Client: The target is the co-chaperonin GroES, with this sequence: MALNIKPLADRVLIEPQPAETKTASGLFIPDTAKEKPQKGTVVAVGNGTKDHNMTVQVGDTVLYGKYAGTELKLEGKDYLIMREDDILAIV

The starting minibinder has this sequence: SRELSEAEFTRLAIELVLAFQEAAEAGEDGLGTAYATFDRILDEYEDEMSEAQRERFTRIGEREEENYHRYRERARRQ

Predicted starting complex, target first:
């Protein structure tokens, strides 16, 4: 079944990007691996509210904190739902 | 009006978020360092930020604090 979820208000659905530091080669300096924000792809965007116009778009790659959002499993795959204010930047 | 570049703002926002993230991972009441980071960044850069950037930076901090408390509350219940 196709994923058909519409976040309400200022919420955004994110598909987390796998951590690249462990799959690349194992040559990472430990302190740099420990201090990175998370990345993910925007897969759905709410309509905003009267007081909050949405800035992100589906397909954007975004940065957010490790503890931002709530985990959501859909069709066996992991997503995050968060408020747009949890997003630090579009990259 | 004065405004940081997108890259400059992003660097500061990342620094703030990482401070909250470290506090959550320490497994103790570590918010003091995150608050100190927030205050220090505003002390150093507030006059270079637009009003919208100051509001955005503050909202990022508020969200990260809420995320911290939510994480710690769940940890205490388990």
């Amino acid at each position: 079944m196709a994923l058909n979820i519409k976040p309400l208000a200022d919420r955004v659905l994110i598909e987390p990007q796998p951590a690249e530091t462990k799959t690349a080669s194992g040559l990472f300096i430990p302190d740099t691996a420990k201090e990175k924000p998370q990345k993910g792809t925007v897969v759905a965007v709410g309509n905003g509210t009267k007081d909050h116009n949405m800035t992100v778009q589906v397909g954007d790659t975004v940065l957010y904190g490790k503890y931002a959002g709530t985990e959501l499993k859909l069709e066996g795959k992991d997503y995050l739902i968060m408020r747009e204010d949890d997003i630090l930047a579009i990259v | 009006s004065r405004e940081l570049s997108e890259a400059e703002f992003t660097r500061l926002a990342i620094e703030l978020v990482l401070a909250f993230q470290e506090a959550a991972e320490a497994g103790e009441d570590g918010l003091g360092t995150a608050y100190a980071t927030f205050d220090r960044i505003l002390d150093e850069y507030e006059d270079e930020m637009s009003e919208a950037q100051r509001e955005r930076f503050t909202r990022i901090g508020e969200r990260e604090e809420e995320n911290y408390h939510r994480y710690r509350e769940r940890a205490r219940r388990q």

What does the site look like?

Consultant: The binder's first helix lays I14 against target P37, V17 against target L88, and Q21, A24 and E25 around target K66 and Y67. Its third helix presents R56, R59 and R63 to the target's acidic D85 and D86. All structures and changes in binding here are computed predictions, unconfirmed by experiment. Each step is compared with the template, meaning the best design so far.

Client: What happens with R59N/R63N, in the binder's third helix?

Consultant: The modelled interface deteriorates sharply. In the template, R59 forms a salt bridge with target D85, and R63 with target D86. The variant has no reliable placement, so its contacts are unknown. Short, neutral asparagines probably cannot replace those charge pairs.

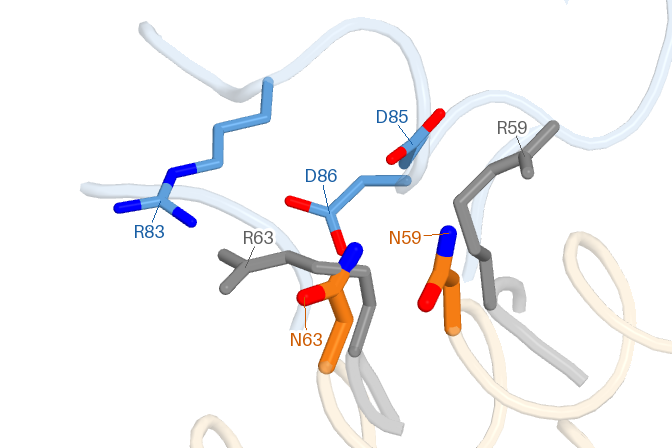
R59N/R63N is shown near target R83, D85 and D86, with old side chains gray, new ones orange and target residues blue. Dashes in these pictures mark polar contacts in a single prediction; a bond that most other predictions lack is treated as absent in the text.

Client: And R59S/R70P/Y71I, along the same helix?

Consultant: This step makes the modelled interface deteriorate greatly, leaving the pose uncertain. Besides R59's salt bridge, it puts at risk R70's hydrogen bond to the target G69 backbone and Y71's contact with target Y67. Proline may also distort the helix, but no single change can be blamed.

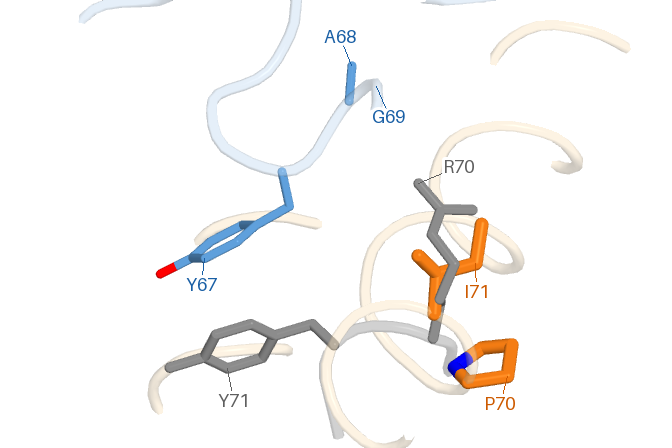
R70P and Y71I are overlaid on the template's pose beside target Y67, A68 and G69.

Client: What about Q21D, in the first helix?

Consultant: The modelled interface holds about level, so the template stays. Like glutamine, aspartate hydrogen bonds to the target K66 backbone and lies against K66 and Y67. It also meets target G65, while binder R63 loses its packing against target R83 and D86. These shifts may offset each other.

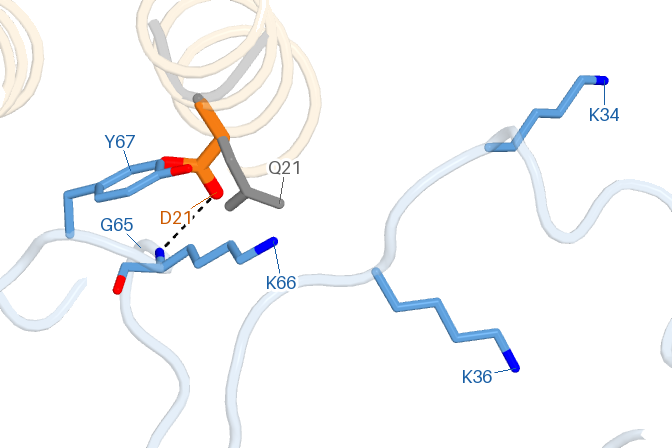
Q21D appears with target G65, K66 and Y67.

Client: How does R63K fare?

Consultant: There is a large deterioration in the modelled interface. Arginine rests against target R83, D85 and D86, whereas the lysine variant finds no convincing position. Since both are positive, I infer that arginine's reach or its flat, hydrogen-bonding guanidinium group matters beyond charge alone.

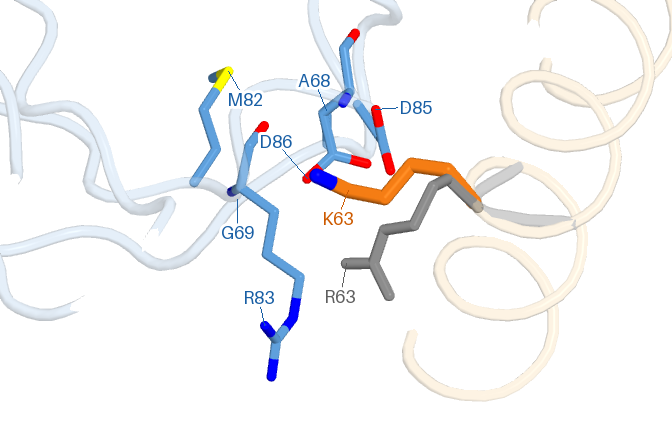
R63K is overlaid on the template's pose near target R83, D85 and D86.

Client: And R63Y?

Consultant: The modelled interface again deteriorates severely, with no dependable pose. Tyrosine offers a flat surface but cannot form a salt bridge with target D86. This position seems to need shape and charge together.

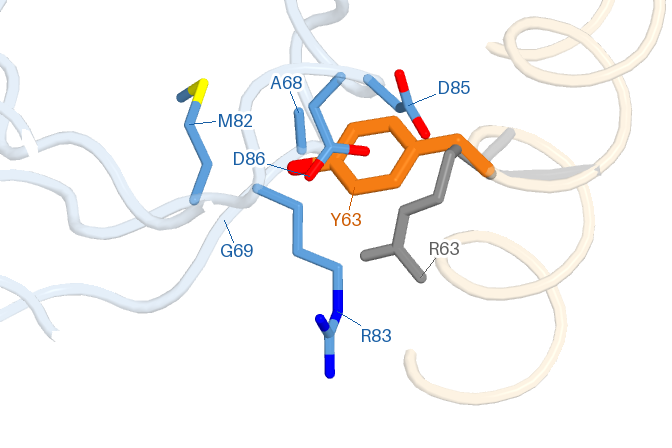
R63Y is set on the template's pose beside target R83, D85 and D86.

Client: What comes of L18Q/A24E, in the first helix?

Consultant: A steep deterioration of the modelled interface follows. Template L18 leans on target E35 and K36, and A24 on target Y67; the variant cannot be placed with confidence. Both changes put polar groups where nonpolar ones pack, so either could be responsible.

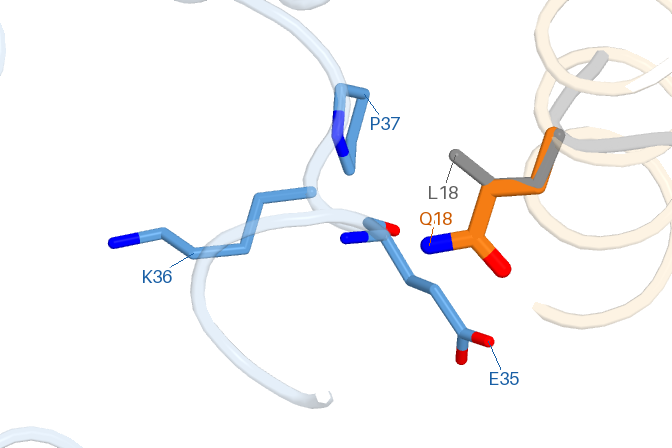
L18Q is overlaid on the template's pose with target E35, K36 and P37.

Client: What does A24L/R63N do?

Consultant: It makes the modelled interface deteriorate heavily, and no clear pose emerges. Losing R63's bridge to target D86 may be enough, judging from the single changes there. Whether leucine also crowds target Y67 remains open.

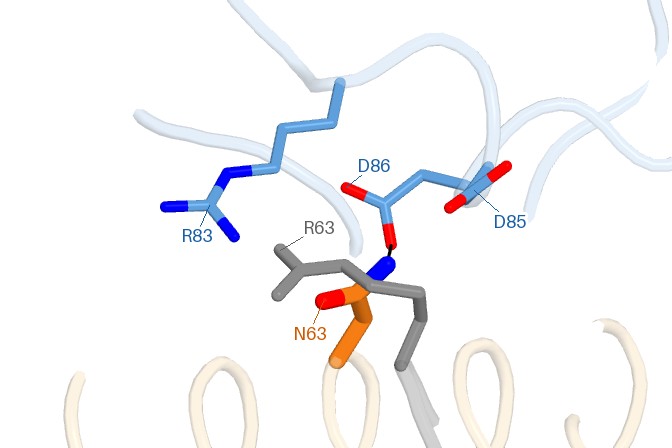
R63N is shown with target R83, D85 and D86.

Client: How about I14T/E25Q/R70K, across both helices?

Consultant: The modelled interface deteriorates markedly, and the new contacts are unresolved. Threonine offers less nonpolar surface to target P37, glutamine cannot keep E25's salt bridge to target K66, and lysine may miss the target G69 backbone. Their separate costs are unknown.

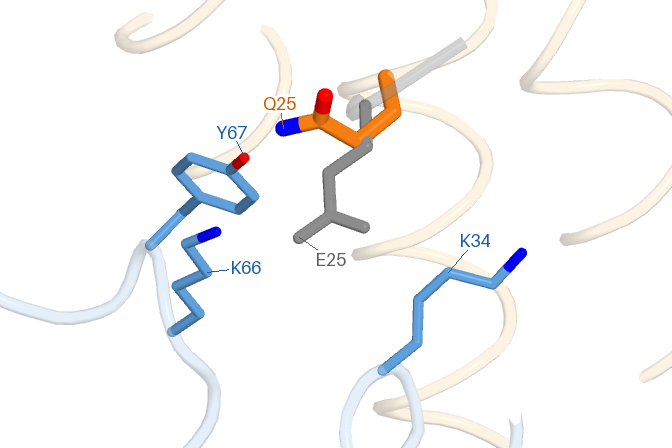
E25Q is placed on the template's pose near target K34, K66 and Y67.

Client: And Y71L alone, late in the third helix?

Consultant: The deterioration of the modelled interface is large. Y71 lies against target Y67, and with leucine the binder has no trustworthy placement. A hydrophobic side chain apparently is not sufficient; tyrosine's broad ring or longer reach may be needed.

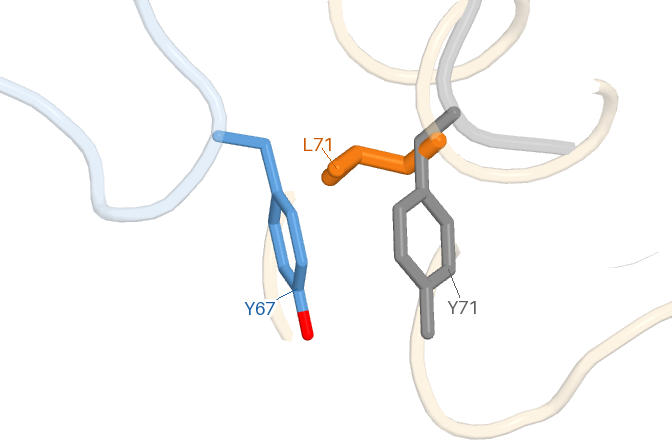
Y71L is overlaid on the template's pose next to target Y67.

Client: What follows from L18N/R56N/Y71I?

Consultant: Here the modelled interface deteriorates drastically, without a settled pose. Template R56 pairs with target D85 and hydrogen bonds to the backbone of D85 and I87, probably beyond asparagine's reach. The step also removes the binder's nonpolar L18 and aromatic Y71, so it does not isolate R56.

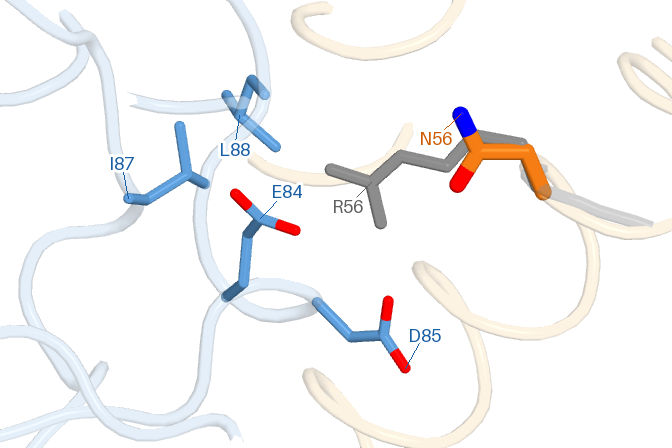
R56N is set on the template's pose among target D85, I87 and L88.

Client: What about E64K/R70N, in the third helix?

Consultant: The modelled interface deteriorates a great deal. E64 sits near the like-charged target D86, so lysine might seem attractive, but asparagine may lose R70's bond to the target G69 backbone. With no reliable structure for the variant, the cause stays uncertain.

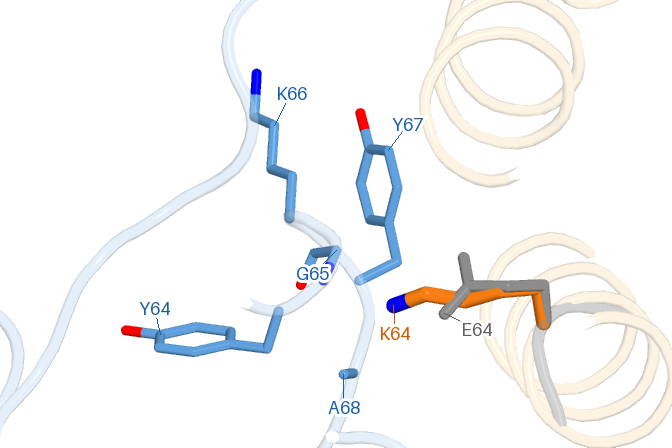
E64K is overlaid on the template's pose near target G65, K66 and Y67.

Client: And R63Y/R70T?

Consultant: This pair brings a severe deterioration of the modelled interface and leaves the placement undetermined. It removes the arginines that reach target D86 and G69. R63Y is already damaging alone, so this says little about threonine.

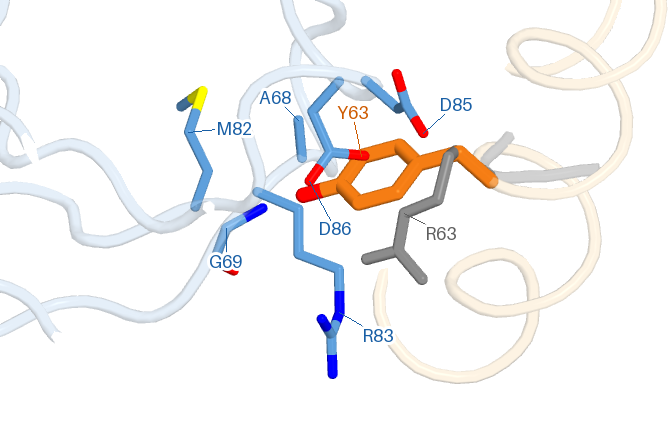
R63Y is drawn on the template's pose with target G69, R83, D85 and D86.

Client: How does E6P fare, early in the first helix?

Consultant: The modelled interface is essentially unchanged, and the starting design remains the template. E6 only grazes target I90, and proline makes no lasting contact. There seems to be little to lose at this edge.

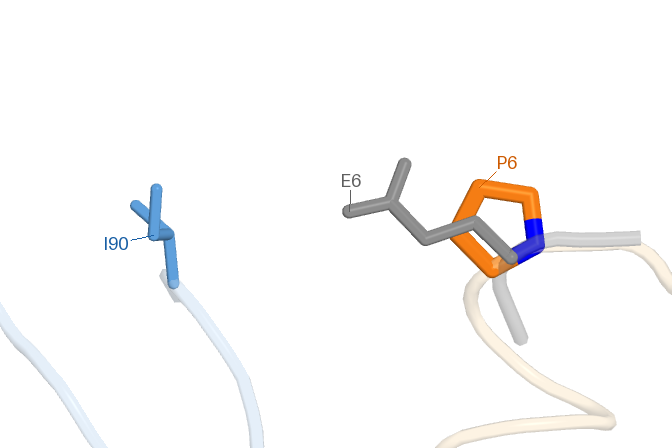
E6P is shown with target I90.

Client: What about A13L, further along that helix?

Consultant: The modelled interface improves, and A13L enters the template. Alanine has no stable contact with the target, whereas leucine reaches target L88. The longer side chain plausibly extends the hydrophobic patch that binder V17 and I60 form there.

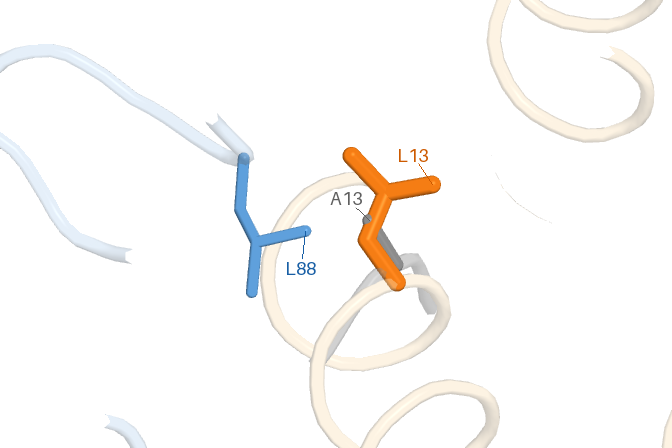
A13L is shown beside target L88.

Client: What happens with Q21D/E22R/E64Q?

Consultant: The modelled interface improves over the A13L template, and all three changes carry forward. In that template, Q21 hydrogen bonds to the target K34 backbone; D21 bonds to the K66 backbone instead and adds contact with target G65. E22 has no steady partner, but R22 forms a salt bridge with target E35. Q64 just brushes target G65 and D86, and removes a negative charge near the latter. Better charge matching is a plausible reason, especially as Q21D alone makes little difference earlier, but the credit belongs to the set.

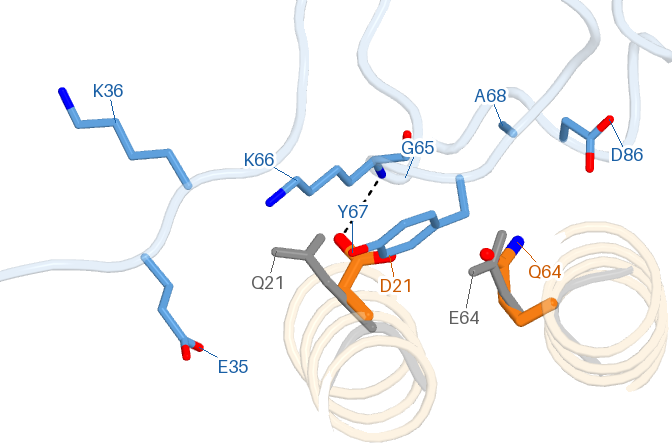
Q21D and E64Q appear with target G65, K66, Y67 and D86.

Client: And V17A/E62R, in the first and third helices?

Consultant: This step improves the modelled interface, and both changes join the template. A17 still touches target L88, as valine does. Binder I60 loses contact with L88, while binder T10 gains contact with target A89, suggesting a small resettling. Position 62 has no persistent target contact before or after, though arginine might suit the acidic patch from a distance. The contacts do not clearly explain the gain.

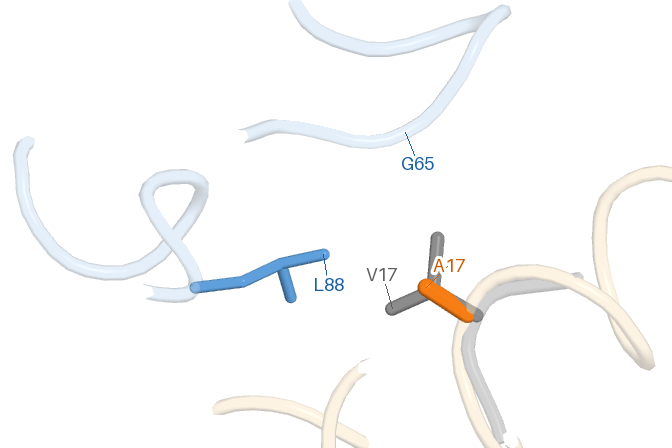
V17A is shown with target G65 and L88.

Client: Which design is best overall?

Consultant: The one carrying A13L/V17A/Q21D/E22R/E62R/E64Q. Its modelled interface is confidently predicted and greatly improved over the start. Its sequence is: SRELSEAEFTRLLIELALAFDRAAEAGEDGLGTAYATFDRILDEYEDEMSEAQRERFTRIGRRQEENYHRYRERARRQ

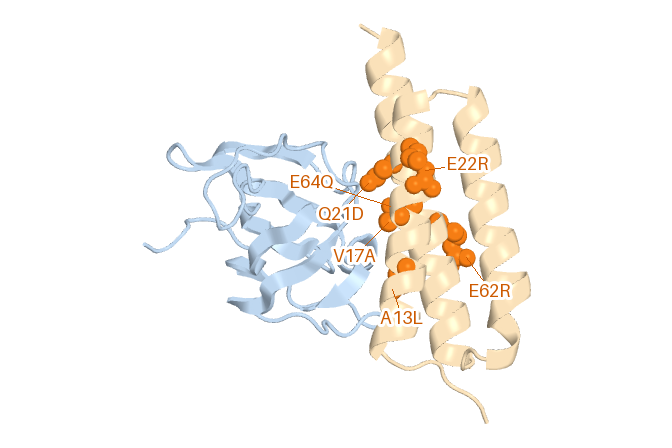
The whole final complex has the target in pale blue, the binder in pale orange and side chains that differ from the start as orange spheres.

Client: So what does this target want from a binder?

Consultant: The predictions favor arginines facing target D85 and D86, most clearly at binder position 63, and tyrosine at 71 against target Y67. They also favor keeping binder R56, R59 and R70, nonpolar I14, L18 and A24, and E25 opposite target K66, although that evidence comes from combined changes.

Target L88 is best served here by leucine at binder position 13, with alanine sufficient at 17 in a design that also has R62. Position 21 accepts glutamine or aspartate for a backbone hydrogen bond. Alongside D21, the predictions favor arginine at 22 near target E35 and neutral glutamine at 64 near target D86.

They argue against swapping R63 for lysine or tyrosine, replacing Y71 with leucine, or making several of the first helix's packing residues polar at once.